# A minibinder against a Myxococcia nucleotidyltransferase

The target was a nucleotidyltransferase from Myxococcia, possibly just one domain of the protein.

Target sequence: MSEIELIRRLIETKVEFVVVGGFAAITHGATRLTQDLDVCASFSEENLERLLAALSGIHPHFRAPARRPLPQRAQELAGYRNLYLETDLGDLDLLGEISGLGPYEVVRSRAVTVSLWCLPVPVLEIDALIEAKRALGRAKDLDVVQELEAVRAKLRGR

Starting 81-residue binder: QNYPATIYLYIRKDKDGKPYPVLSVEFNKDAPAAFYEYFEFNKEYGRYDVIIDDTYDEVKEEGQMLADMFNVKFEVKEDEN

Predicted starting complex, target first:
Amino acid sequence: MSEIELIRRLIETKVEFVVVGGFAAITHGATRLTQDLDVCASFSEENLERLLAALSGIHPHFRAPARRPLPQRAQELAGYRNLYLETDLGDLDLLGEISGLGPYEVVRSRAVTVSLWCLPVPVLEIDALIEAKRALGRAKDLDVVQELEAVRAKLRGR
Amino acid sequence: QNYPATIYLYIRKDKDGKPYPVLSVEFNKDAPAAFYEYFEFNKEYGRYDVIIDDTYDEVKEEGQMLADMFNVKFEVKEDEN
Repeated sequence: MSEIELIRRLIETKVEFVVVGGFAAITHGATRLTQDLDVCASFSEENLERLLAALSGIHPHFRAPARRPLPQRAQELAGYRNLYLETDLGDLDLLGEISGLGPYEVVRSRAVTVSLWCLPVPVLEIDALIEAKRALGRAKDLDVVQELEAVRAKLRGR
Repeated sequence: QNYPATIYLYIRKDKDGKPYPVLSVEFNKDAPAAFYEYFEFNKEYGRYDVIIDDTYDEVKEEGQMLADMFNVKFEVKEDEN
């Protein structure tokens, strides 16, 4: 529920983003539980300004170290490559690049629009999700790849 | 591949000989100012240090998370004994 409200805010403020990770897998039919919203986003100053507007009023802060409040000006975010945030609506991770895929512009080109609760949500397509997990290459990531391959096979049978 | 900085985690001893974990970065002109805002400059060592009053494992996790936020390298060093 909270994830949809976070997504709604991102869409309404026109943040450039793509849903990735566990929530993206769920939108394609995976059954994993997830509590975090992971997105790939442009880290341009303009997009970070939109992000700050999207998170206004829900008290965003960094999860570690020291749980600092998120700065209120995009210029203060210069140099960050990822933002790992906690908000009143739940955790939000923003990634500037996806291992195995590349920067936001490439990730955006691999996105499909999924209708979630009447919202047009950009979500990383399943082949790209599999590619990203394989690039990480750890044993736990390979288990996730097997689940995603099963999901992909099911989608193609439609 | 080329990291703009490296965070080092190692054990340092205070004036009473008590061990504590330190996250440390050597001075590096290429790292962004926002990264260094997490550290305090230590004139004695010529490094940026942060001391988190927490267990070694918790400091290690926090150090890795900070490194990931800026795409800098994270290394665990041998004890200074």

The target's site comprised a loop bearing F62, A64, P65, A66 and R68, helical E76, a loop from A78 to R81, and a strand from N82 to Y84. The binder faced it mainly with its two helices. All structures and binding changes here were predicted computationally, not measured. Each step was built on, and compared with, the best design so far, called the working design.

## The two helices

Step 1, M65A/D68L/M69F, was expected to be a much weaker binder. In the binder's second helix, M65 and D68 had rested against target Y84, while M69 touched target F62, Y80 and Y84 and made backbone hydrogen bonds with R81 and N82. The variant could not be placed reliably. A rigid ring may have fitted poorly where flexible methionine had sat.

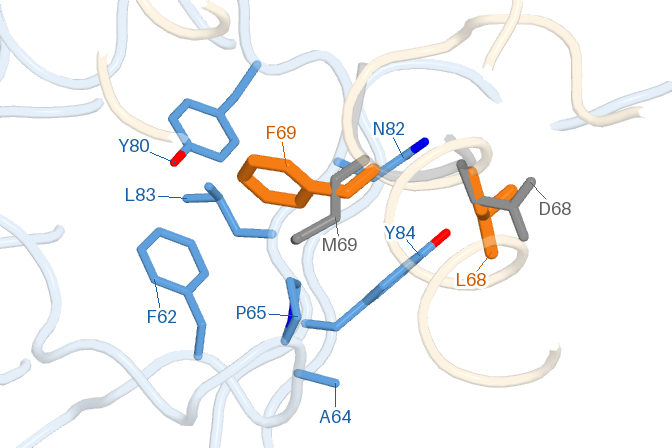
M69F and D68L overlaid on the earlier pose near target F62, Y80 and Y84, with old side chains gray, new ones orange and the target blue. Dashes in these pictures mark polar contacts in a single prediction; only those that persist from model to model count as bonds in the text.

Step 2, P32T/M69E/F70W, also gave a much weaker predicted binder, with no dependable pose. Binder P32, in a loop, had touched target G79, and F70 had covered G79 and Y80. Putting a charge among the aromatic rings around binder position 69 was one plausible cost.

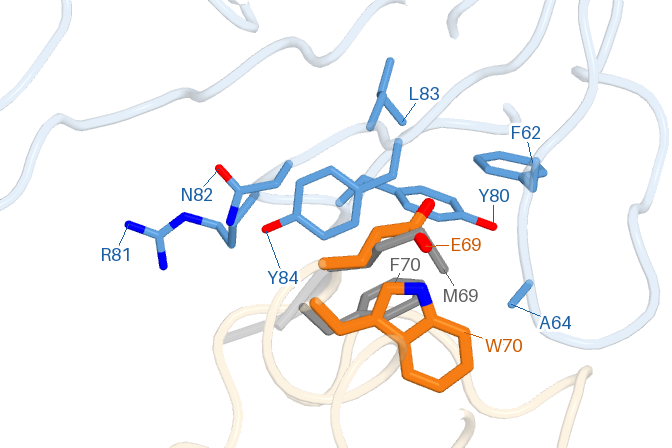
M69E and F70W overlaid on the earlier pose, near target F62, Y80 and Y84.

With P32V/Y38V/M69L, step 3 was expected to bind far more weakly. Its position on the target was unresolved. Leucine kept position 69 hydrophobic but branched, and valine in the first helix could offer neither Y38's broad ring nor its hydrogen bond to target Y80.

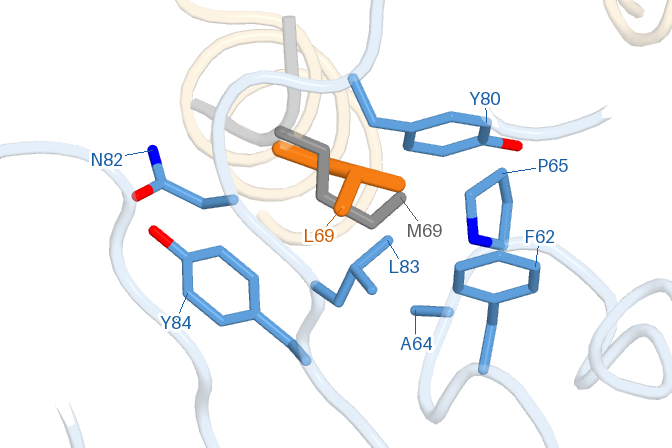
M69L overlaid on the earlier pose, among target F62, Y80 and Y84.

Step 4, N28Y/Y38W/M65I, was expected to be a much stronger binder and became the working design. Like the tyrosine, binder W38 touched target P65 and R68 and hydrogen-bonded to Y80. It gave up packing against Y80, but reached F62 and bonded to R68 through its backbone. Binder I65 kept methionine's partners, and loop position 28 had no steady contact. The larger ring was the likeliest contributor, though it was not tested alone.

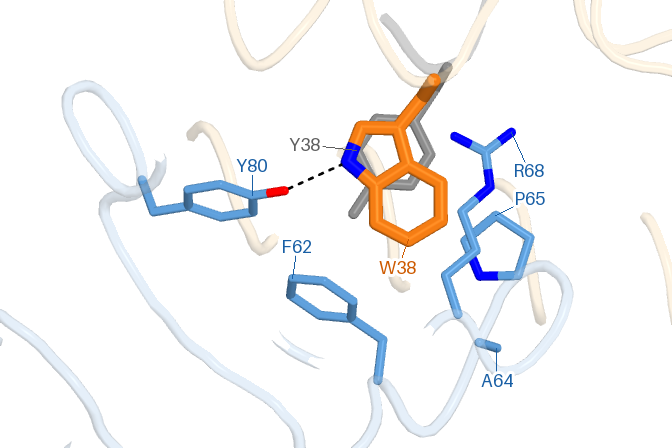
Y38W beside target F62, P65, R68 and Y80.

A much weaker binder was predicted for step 5, I65V/L66Q/D68S, which had no reliable placement. Binder I65 had met target A64 and Y84, L66 had met P65, and D68 had leaned on Y84. Shorter or more polar side chains probably thinned this face of the second helix.

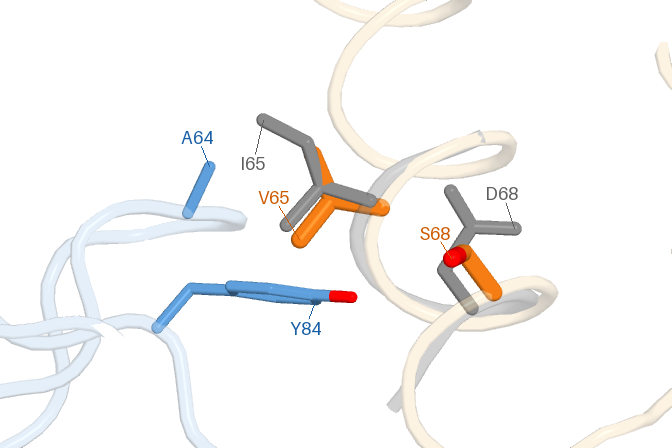
D68S and I65V overlaid on the earlier pose, beside target A64 and Y84.

## The first helix and nearby strand

Step 6, A34S/Y45T, was expected to be a stronger binder and was carried forward. In the first helix, S34 kept alanine's contact with target Y80 and added a hydrogen bond to the backbone of A78, suggesting that a small hydroxyl suited the exposed loop. Binder position 45 had no steady contact either way. Binder Y3, though unchanged, began touching and hydrogen-bonding to target R81.

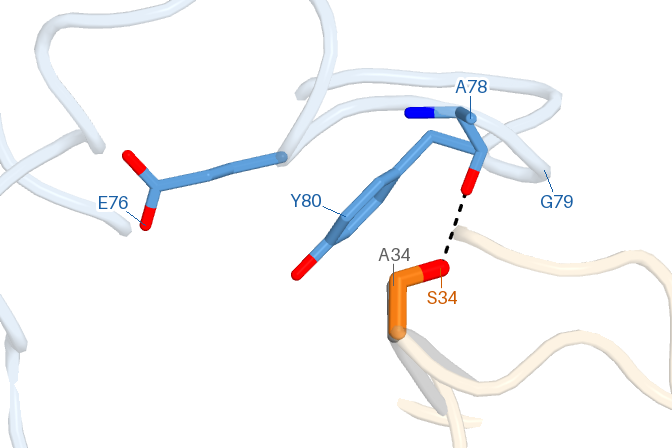
A34S beside target A78, G79 and Y80.

Step 7, E37A/I52L, yielded a much weaker expected binder. Binder A37 retained the backbone hydrogen bond to target R68, and L52, in a strand, still touched P65. Elsewhere, binder N71 lost a hydrogen bond to target N82, while Y3 gained contact with G79. These small shifts did not explain so large a drop.

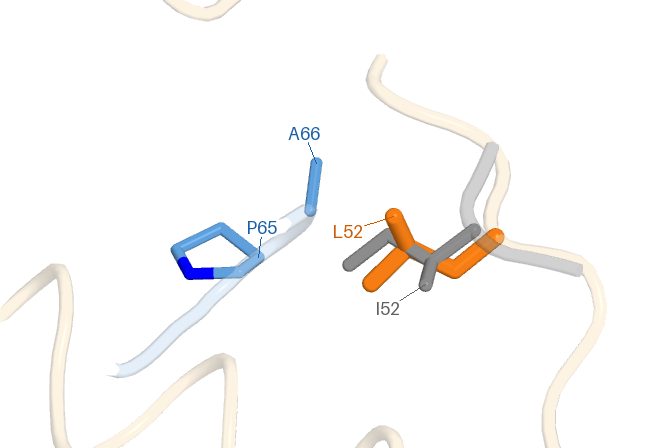
I52L next to target P65 and A66.

## Around target P65 and Y80

For step 8, L66K/M69R, the prediction was a much weaker binder with no settled pose. Two hydrophobic residues of the binder's second helix had become positively charged, probably a poor match for target P65 and the rings of F62, Y80 and Y84.

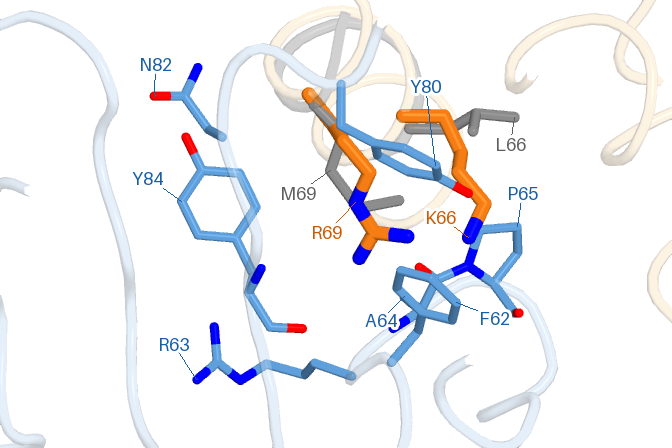
M69R and L66K overlaid on the earlier pose, near target F62, P65, Y80 and Y84.

Step 9, P4A/V50L/D57E, was expected to be a stronger binder and became the working design. Binder strand residue V50 had only grazed target R68, whereas the longer leucine reached P65, plausibly extending the hydrophobic cover over that proline. Binder positions 4 and 57 made no steady contacts. Binder Y3 gained contact with target G79 and W38 lost one with A64, so the credit could not be assigned to leucine alone.

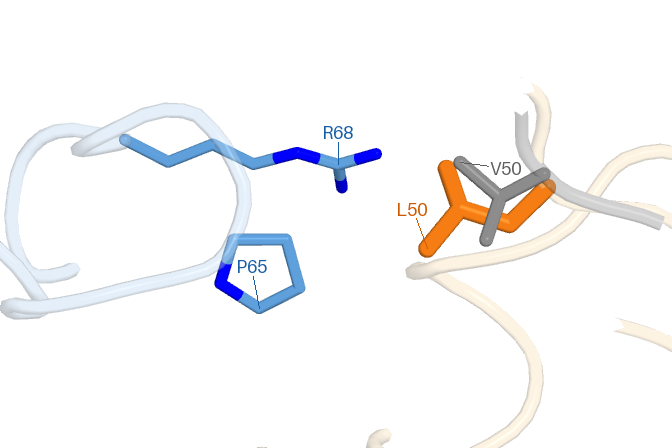
V50L beside target P65 and R68.

Step 10, S34K/E62Y/M69E, was predicted to be a far weaker binder and could not be positioned with confidence. It removed binder S34's hydroxyl, put a bulky ring where E62 had lain against target A64 and P65, and again made position 69 acidic. Any of these could have contributed.

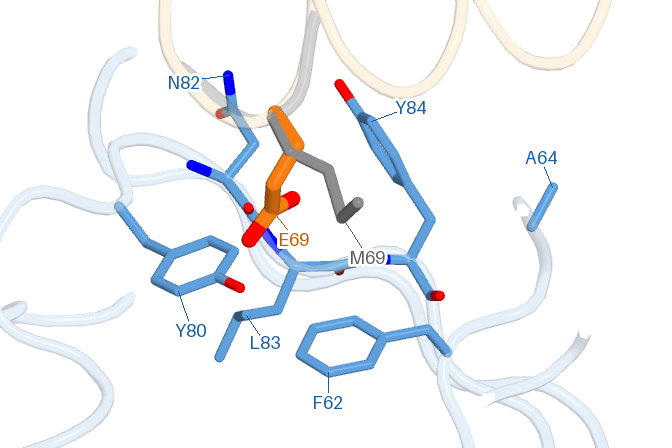
M69E overlaid on the earlier pose, among target F62, Y80, N82 and Y84.

The variant in step 11, M69Q/F70Y, was expected to be a much weaker binder. Its pose was uncertain. Both mutations roughly preserved size while adding polar groups, suggesting that at least one of these binder positions beside target Y80 needed to stay nonpolar.

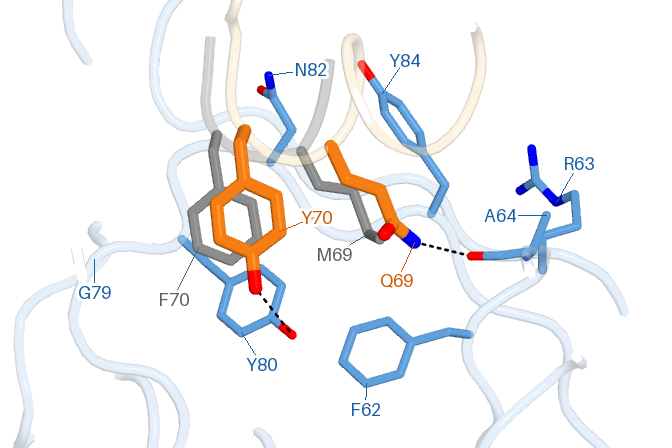
M69Q and F70Y near target F62, G79, Y80 and Y84.

Step 12, S34K/W38F, produced a much weaker predicted binder. Binder K34 formed a salt bridge with target E76 but gave up serine's contacts with A78 and Y80, and binder E37 came close to the like-charged E76. F38 touched target P65, R68 and Y80, but lacked tryptophan's hydrogen bonds and its reach to F62. Binder Y3 and E37 also lost hydrogen bonds. One salt bridge apparently could not offset all this.

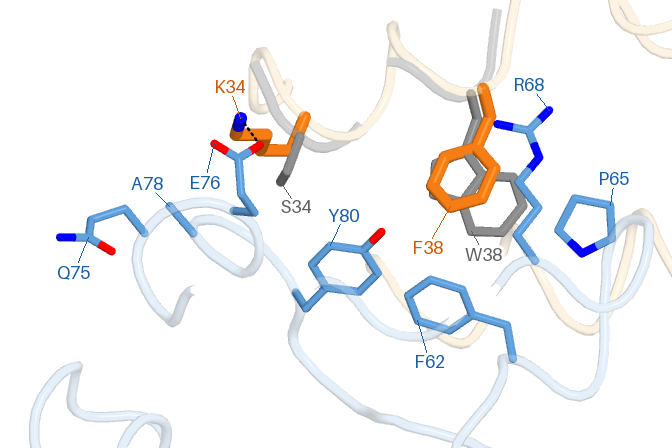
W38F and S34K with target F62, P65, R68, E76, A78 and Y80.

## Along target G79 to Y84

Step 13, P32K/D68T, was expected to be a much weaker binder, and no trustworthy pose emerged. Binder P32 had met target G79, while D68 had touched Y84 and bonded to N82 through its backbone. Lysine may have loosened the binder's loop, or β-branched threonine may have disturbed its helix.

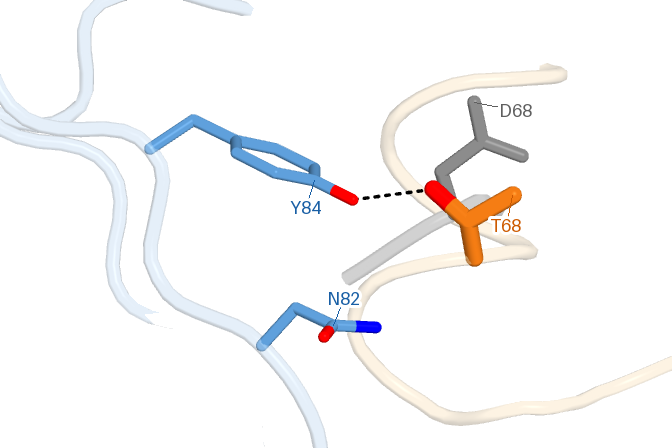
D68T beside target N82 and Y84.

E37I/N71S, in step 14, gave a far weaker expected binder. Binder I37 kept the backbone bond to target R68. In the loop after the second helix, S71 still touched target R81 but lost asparagine's hydrogen bond to N82, perhaps being too short. Binder Y3 also lost its hold on G79 and its hydrogen bond to R81.

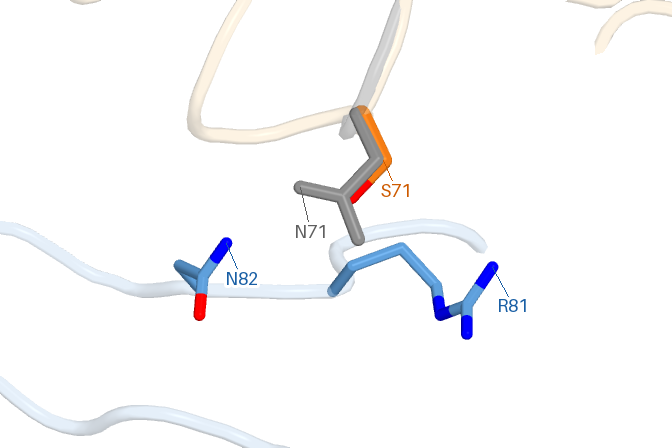
N71S beside target R81 and N82.

Step 15, P32S/E62D/L66M, was expected to be a much weaker binder. Binder D62 and M66 kept their predecessors' partners around target P65, but S32 only brushed A78 and G79. Binder Y3 again lost its G79 contacts and its bond to R81. Proline's rigidity may have helped hold this edge together.

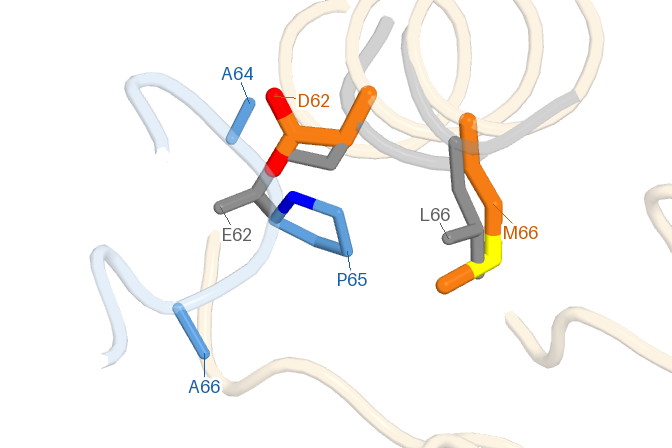
E62D and L66M beside target A64, P65 and A66.

Step 16, P32L/F70I/N71D, came out as a much weaker predicted binder. Binder L32 made only glancing contact, and I70 kept target Y80 but lost G79. D71 traded the hydrogen bond to target N82 for a salt bridge with R81, while binder Y3 lost the same contacts as before. New contacts from binder S34 to target E76 and from M69 to L83 seemingly did not compensate for uncovering G79.

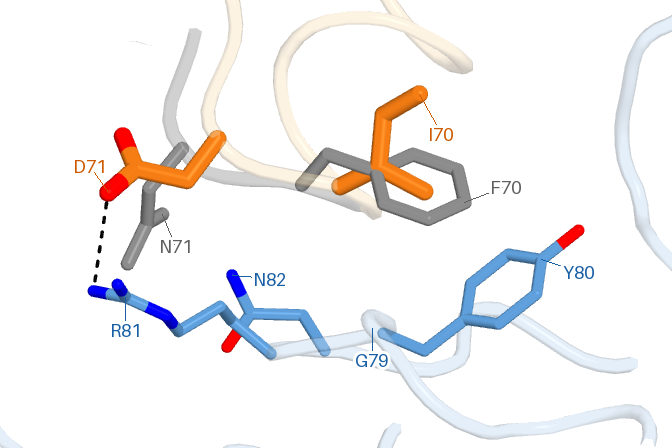
F70I and N71D along target G79, Y80, R81 and N82.

Step 17, Q1M/I65H/F70H, was expected to be a much weaker binder and lacked a reliable pose. The binder's terminal Q1 had scarcely reached target R81, so the likelier cause was placing polar histidines where I65 had met target A64 and F70 had covered G79 and Y80.

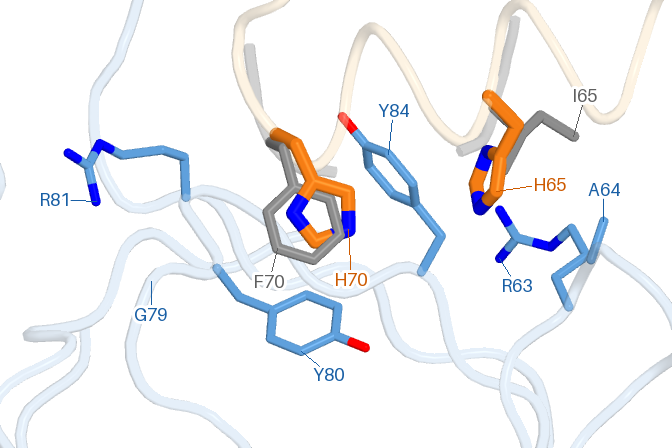
F70H and I65H overlaid on the earlier pose, near target A64, G79 and Y80.

## What the target wants

The best design was that of step 9, combining N28Y/Y38W/M65I, A34S/Y45T and P4A/V50L/D57E. It was expected to be a much stronger binder than the start, with a confidently predicted interface.

Final sequence: QNYAATIYLYIRKDKDGKPYPVLSVEFYKDAPASFYEWFEFNKETGRYDLIIDDTYEEVKEEGQILADMFNVKFEVKEDEN

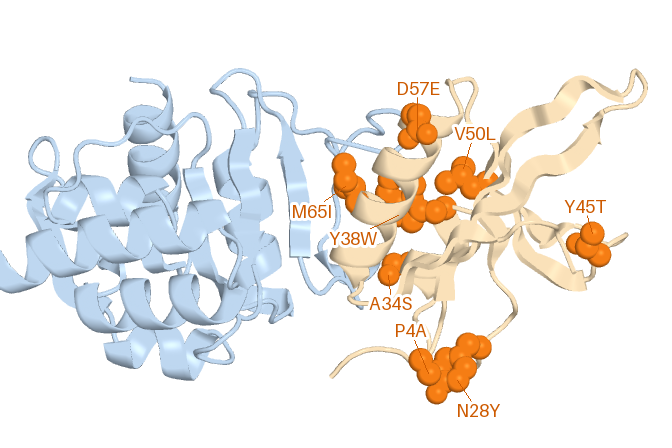
The final complex, with the target pale blue, the binder pale orange and side chains differing from the start as orange spheres.

The predictions favored hydrophobic cover over target F62, A64 and P65, supplied by the binder's large W38 ring and aliphatic L50, I52, I65 and L66, with E62 alongside. They favored flexible, nonpolar M69 among the target's aromatic rings, with its backbone bonded to R81 and N82, and binder F70 and P32 against target G79. At the rim they favored hydrogen bonding: from the binder's small S34 to target A78, Y3 to G79 and R81, N71 to N82, and the backbones of E37 and D68 to R68 and N82, respectively.

They disfavored charged or polar side chains at binder positions 66, 69 and 70, smaller residues at 38, and trading established hydrogen bonds for salt bridges. Every variant that replaced binder P32, E37, D68, M69 or F70 was predicted to bind much more weakly. Since mutations always came in groups, these preferences remained inferences about the individual positions.